# Side-chain replacements in a minibinder against CGI121

The target was CGI121, a subunit of the EKC/KEOPS complex, from the fungal family Nectriaceae: MALETVSLEHLPNSHKVYFALFRDVQNAAFLHQQLLARNPQFEYAFIDASVVVSRIQLLSAVFKATSTAVNGALRTPNIHSEIVCAMSSSNNIADAYRRYGISPSTKDLIVVKVTFPGEDGVEPLTHDQIWEHLKTNVEGEALSITDDQISTTTDVPKVRKYYKLNGLKWMDDIQDEKVKQKEIESLVIGAMALRGV

The starting design was a 91-residue minibinder: GDDDLEELKRALQDLKRSARRAFRAARRDKGNAREVIRRVKRDAIKLLAALLRQASDSDDGDSEAEAVEMAMDTLEEIRERLKEILSSDDD

This is the structural model for those sequences.
Amino acid sequence: MALETVSLEHLPNSHKVYFALFRDVQNAAFLHQQLLARNPQFEYAFIDASVVVSRIQLLSAVFKATSTAVNGALRTPNIHSEIVCAMSSSNNIADAYRRYGISPSTKDLIVVKVTFPGEDGVEPLTHDQIWEHLKTNVEGEALSITDDQISTTTDVPKVRKYYKLNGLKWMDDIQDEKVKQKEIESLVIGAMALRGV
Amino acid sequence: GDDDLEELKRALQDLKRSARRAFRAARRDKGNAREVIRRVKRDAIKLLAALLRQASDSDDGDSEAEAVEMAMDTLEEIRERLKEILSSDDD
Repeated sequence: MALETVSLEHLPNSHKVYFALFRDVQNAAFLHQQLLARNPQFEYAFIDASVVVSRIQLLSAVFKATSTAVNGALRTPNIHSEIVCAMSSSNNIADAYRRYGISPSTKDLIVVKVTFPGEDGVEPLTHDQIWEHLKTNVEGEALSITDDQISTTTDVPKVRKYYKLNGLKWMDDIQDEKVKQKEIESLVIGAMALRGV
Repeated sequence: GDDDLEELKRALQDLKRSARRAFRAARRDKGNAREVIRRVKRDAIKLLAALLRQASDSDDGDSEAEAVEMAMDTLEEIRERLKEILSSDDD
């Protein structure tokens, strides 16, 4: 199924995470404008898929943002904007949006929605409601979000630039591409997790 | 399975013990705080490598999330301590 559900069971609010991969997106400018307009119907984390290397990287950003929200420490307006910022190894919020968030030129897109029981008694969106809205509004090919599919959209030179992984001869000398990708993934997640130190 | 999760839990406790020893050493000799920070960061990245290898063996997204949650909680605790060392070094 293209929209995957994962539970964050170790946080007090029983958050549910929904995420999907869209390839060859034709309307990135429209989606970007919905975020700029702060349209509440489009409160998603829209992440440029070219800077994502794995499912674990994505889940790490989601957990860090959600944990920050639970602790009342958000740096941005909501959990979804915080996820985009949690992708970054830098404390600069504007750079995080620019590097990891959707832009009008985004070709491949990862979408994340986090739901949790609200204080207002409003029922959280369901899987089917989220999926129907995304199918209607994202003009692209929906794919199962797997590491294999993510690898088809990753811009490894861009990832290495953004996470400062250039010039590592030991990594460049790794012959097995799967081993090399695991090393890149580890360094990326480490940079995200230890941001500011 | 259950053995992979227990290995992860043990690795996290080992990292916490190693970090506590490093922080005690940095308090005794503040001149080496940057070296302590570098070593703790390197050990944290090694834990992430172990996490990623174990998570690759899972085909269950909820199991992946549980592993991520445990590792990220530990890394945030370490990050807070590293920030304390950096602030002390700047004073």

The site took in an N-terminal stretch of the target (Val6 to His10), a helical face (Arg55 to Lys64), and the last helix and tail (Lys182 to Val197). The binder covered it with its second and third helices. All structures and outcomes here were computed, and none was tested in the lab. Each design was built on the best so far, the incumbent, and compared with it.

1. With p.Leu52Lys, the binder was expected to bind much less tightly. On its second helix, Leu52 had rested against the target's Ile56, Glu185, Ser186 and Ile189. Lysine formed a salt bridge with Glu185 and hydrogen bonds to Ser186 and the Lys182 backbone, but lost Ile189. Those polar gains perhaps failed to repay the cost of putting a charge in a partly greasy spot.

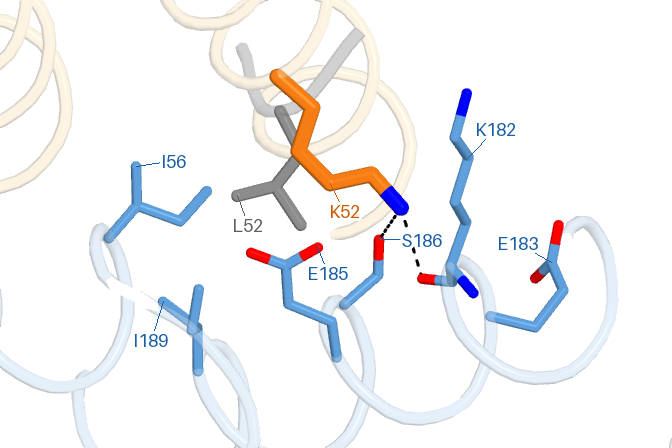
The binder's p.Leu52Lys, with the old side chain in gray, the new one in orange, and target residues including Ile56, Glu185 and Ile189 in blue. Only one of the repeated predictions is pictured each time, with dashes for its possible hydrogen bonds; some don't hold up in repeat predictions, and the text doesn't count them.

2. The p.Glu64Tyr variant's predicted affinity sank far below the incumbent's. Glu64, on the binder's third helix, had paired with the target's Arg55 and touched Ile56. Tyrosine kept only the Ile56 contact, and the binder's Val68 lost touch with the target's Leu59. The missing salt bridge, which a neutral ring cannot replace, was a likely cause.

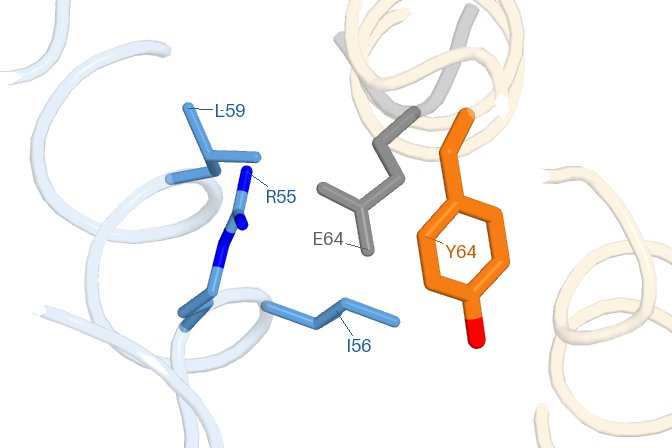
The binder's p.Glu64Tyr beside the target's Arg55, Ile56 and Leu59.

3. Introducing p.Lys41Glu likely made a far poorer binder. Lys41, on the second helix, had lain against the target's Leu194 and hydrogen-bonded to the backbone of Val197. Glutamate only grazed them. It is shorter, cannot donate that bond when charged, and may have been repelled by the target's terminal carboxylate.

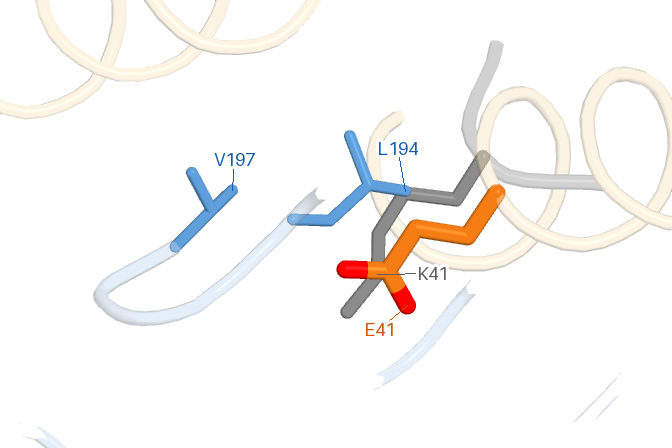
The binder's p.Lys41Glu near the target's Leu194 and Val197.

4. Once p.Leu52Ala was made, the binder was predicted to grip more tightly, and this design became the incumbent. Alanine gave up leucine's packing and merely brushed the target's Ile56, Lys182 and Glu185. However, the binder's Ile45 and Leu48 now reached the target's Ser186, and its Leu51 reached Ile56. A smaller side chain may have let the second helix settle closer.

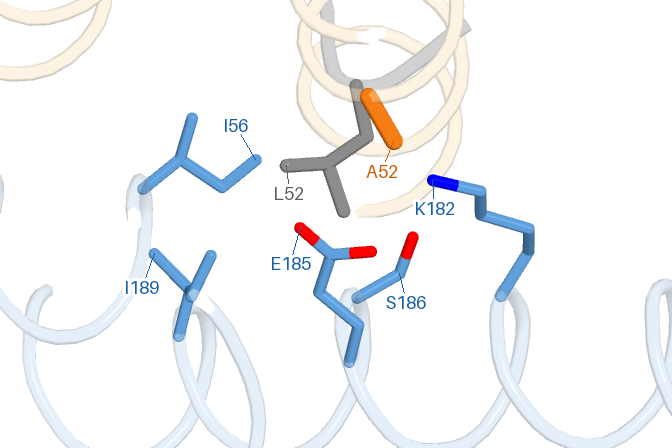
The binder's p.Leu52Ala among the target's Ile56, Lys182, Glu185 and Ile189.

5. For p.Lys41Ile/p.Val68Ala/p.Met72Glu, predicted affinity was severely compromised. The binder could not be placed reliably, leaving only the old contacts to interpret. Lys41 had held the target's tail, while on the third helix Val68 had covered the target's Ile56, Leu59 and Ser60, and Met72 its Ser60, Phe63 and Ala193. Shrinking one hydrophobic residue and charging another plausibly spoiled this patch, though no replacement could be blamed individually.

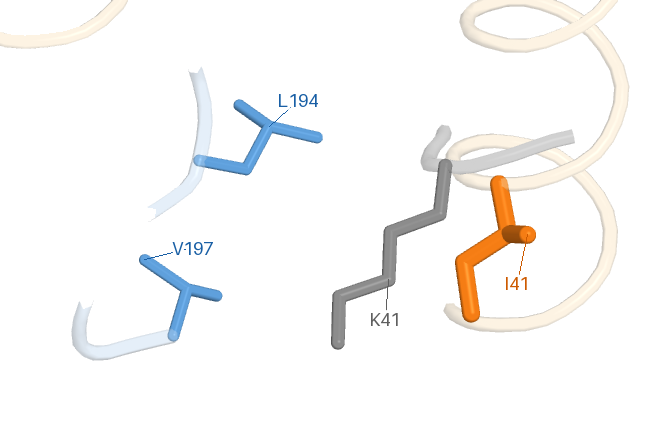
The binder's p.Lys41Ile, laid onto the earlier design's pose, near the target's Leu194 and Val197.

6. With p.Val68Glu/p.Glu69His/p.Glu76Ile in place, modelled binding fell sharply. Again, no trustworthy pose emerged. The binder's Glu69 had nestled against the target's Leu8, His10 and Phe63 while bonding to the backbone of Glu9 and His10, and its Glu76 had paired with the target's Lys64. Losing these polar anchors could have hurt, as could a charge at Val68's largely hydrophobic seat.

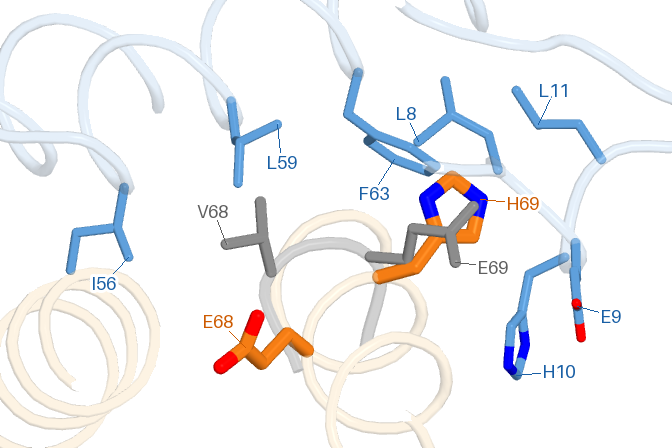
The binder's p.Val68Glu and p.Glu69His, laid onto the earlier design's pose, with the target's Glu9, His10, Leu59 and Phe63.

7. With p.Lys41Gln/p.Ala52Leu/p.Glu66Val, the binder was expected to hold on far more weakly. Gln41 touched the target's Leu194 but lacked the bond to Val197. Leu52 again met the target's Ile56 and Ile189, while Val66, on the third helix, scarcely reached the His10 that glutamate had leaned on. Restoring leucine undid an earlier gain, but its share of this loss was unclear.

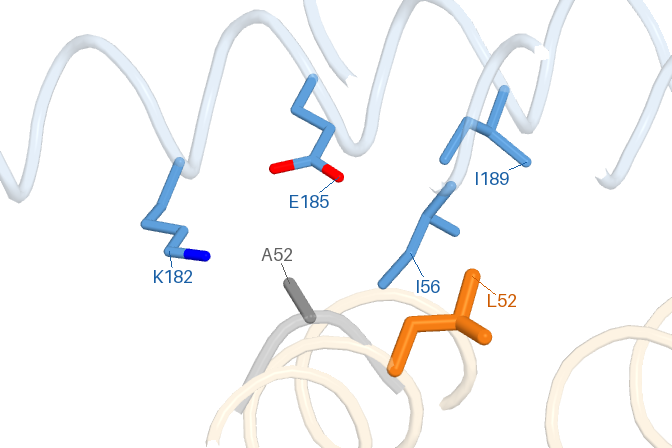
The binder's p.Ala52Leu among the target's Ile56, Lys182, Glu185 and Ile189.

8. The affinity of p.Lys41Asp/p.Ile45Thr/p.Arg79Leu probably dropped well below the incumbent's, and its placement was too uncertain to read. All the replaced residues had faced the target's C-terminal region: Lys41 at Val197, Ile45 at Ser186 and Leu187, and Arg79 at Leu194 and the Arg195 backbone. Leucine removed a positive charge near the target's Lys64 and Arg195, but also a hydrogen-bond donor. Together, the changes may have released this end of the interface.

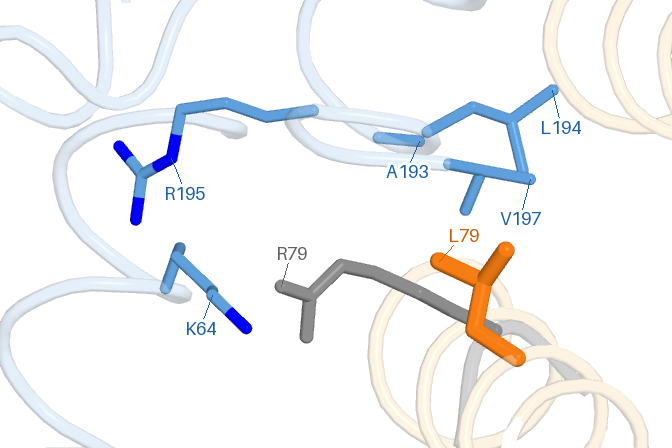
The binder's p.Arg79Leu near the target's Lys64, Leu194 and Arg195.

9. Introducing p.Asp73Met likely left the binder on par with the incumbent, which was retained. Asp73, on the third helix, had touched the target's Phe63. Methionine kept that contact and added His10. Although methionine generally suits aromatic neighbors, the extra contact brought no evident benefit.

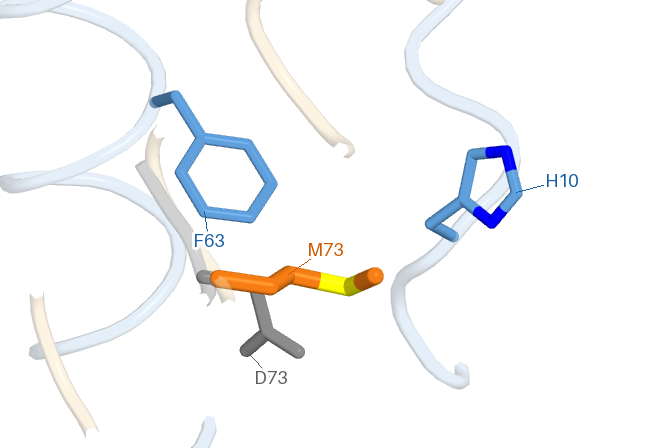
The binder's p.Asp73Met beside the target's His10 and Phe63.

10. Once p.Ile45Val was made, the predicted grip became much looser. The binder's Ile45 had sat against the target's Ser186 and Leu187, which valine, a carbon shorter, hardly reached. The binder's Ala65 also lost the target's Val6. In this sequence, the extra reach of isoleucine seemed to matter.

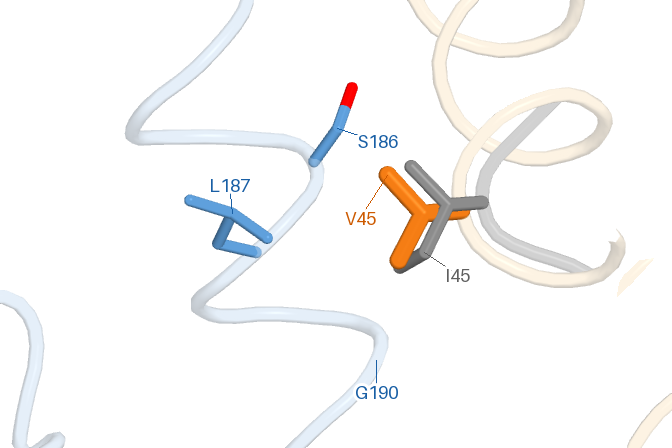
The binder's p.Ile45Val facing the target's Ser186, Leu187 and Gly190.

11. For p.Val68Pro/p.Glu69Arg/p.Leu86Pro, computed affinity was badly weakened, with no dependable pose. Both prolines fell in the binder's third helix, where they could disrupt backbone hydrogen bonding, and one replaced a leucine that had touched the target's Val197. Arginine was also ill-suited to accept the backbone hydrogen bonds Glu69 had made with the target's Glu9 and His10. Any of these could have contributed.

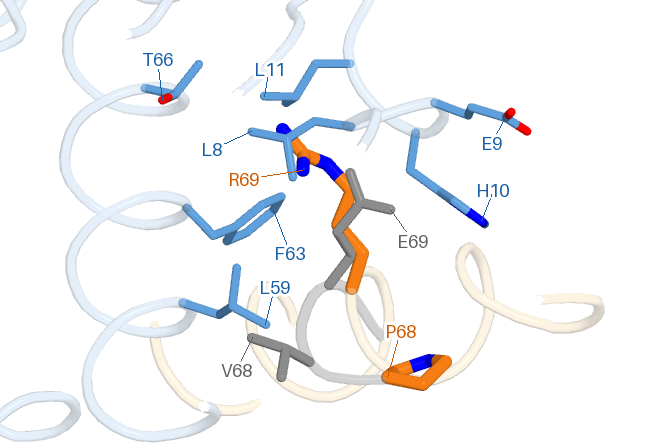
The binder's p.Val68Pro and p.Glu69Arg, laid onto the earlier design's pose, with the target's Glu9, His10, Leu59 and Phe63.

12. With p.Asp62Gln in place, predicted binding stayed level, and the incumbent stood. Near the start of the third helix, glutamine preserved aspartate's hydrogen bond to the target's Ser7 backbone and added packing against Val6 and Ser7. Meanwhile, the binder's Glu66 came close to the target's Glu9, and repulsion may have offset the gain.

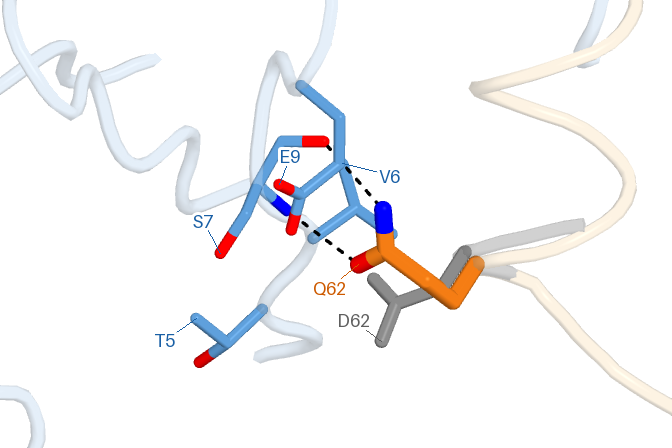
The binder's p.Asp62Gln alongside the target's Val6, Ser7 and Glu9.

13. With p.Leu48Ile/p.Asp62Gln/p.Leu86Lys, the binder was expected to bind more tightly, making this the new incumbent. Ile48 kept leucine's contacts with the target's Ser186 and Ile189, Gln62 behaved as before, and Lys86 still touched the target's Val197. The binder's Lys41 also regained the target's Leu194. Since p.Asp62Gln alone had been neutral, the gain probably involved the other replacements, but the contacts did not reveal how.

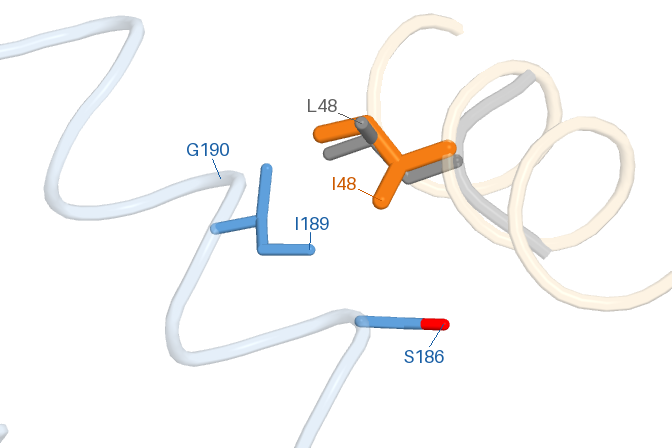
The binder's p.Leu48Ile against the target's Ser186, Ile189 and Gly190.

14. The p.Glu7Lys/p.Ile45Val/p.Arg53Glu variant's affinity probably stayed level with the incumbent's, so it was not carried forward. Binder positions 7 and 53, on the first and second helices, made no lasting target contact before or after. This time Val45 did pack against the target's Ser186 and Leu187, unlike in design 10. Its effect apparently depended on the surrounding sequence, whether the inherited replacements or the accompanying charge swaps.

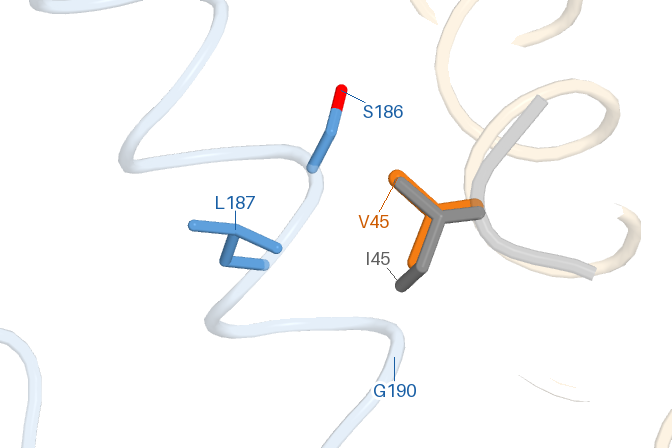
The binder's p.Ile45Val near the target's Ser186, Leu187 and Gly190.

15. Introducing p.Ala55Ile likely made a poorer binder than the incumbent. On the second helix, Ala55 had only skimmed the target's Ile56. Isoleucine packed against it, but the binder's Leu51 lost its own contact there. The bulkier side chain may have crowded out a useful neighbor.

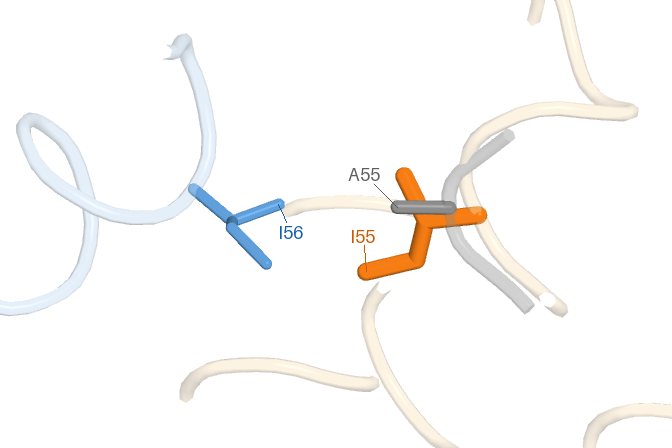
The binder's p.Ala55Ile beside the target's Ile56.

The best overall was design 13, carrying p.Leu48Ile/p.Leu52Ala/p.Asp62Gln/p.Leu86Lys. It had a confidently modelled interface and was predicted to bind far better than the start.

Its sequence was: GDDDLEELKRALQDLKRSARRAFRAARRDKGNAREVIRRVKRDAIKLIAALARQASDSDDGQSEAEAVEMAMDTLEEIRERLKEIKSSDDD

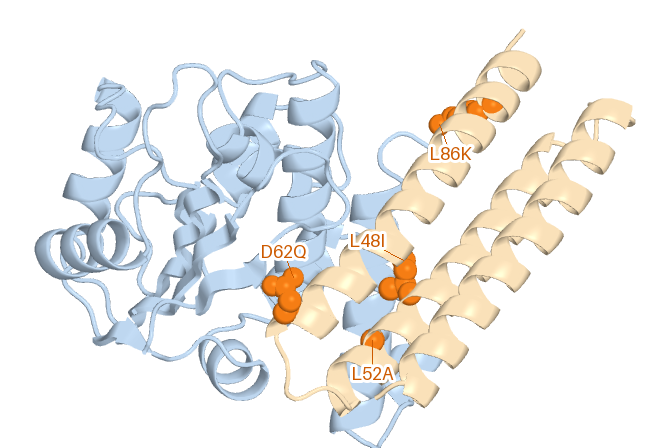
The final complex, with the target in pale blue, the binder in pale orange, and side chains that differ from the start as orange spheres.

The predictions favored a hydrophobic center ringed by polar anchors. The binder's Val68 and Met72 covered the target's Ile56-to-Phe63 face, while Ile45 and Ile48 met its last helix, with isoleucine the safer choice at 45. Single replacements supported keeping the binder's Lys41 for the target's tail and Glu64 for its Arg55. The binder's Glu69, Glu76 and Arg79 supplied further polar links, though they, like Val68 and Met72, were changed only in combinations.

Near the target's Ile56, the predictions preferred small side chains, with alanine at binder positions 52 and 55, whereas positions 62 and 73 tolerated longer neutral ones. They argued against bulk or a positive charge at 52, an acid at 41 and an aromatic ring at 64, and, less directly, against charges in the hydrophobic center or prolines in the third helix.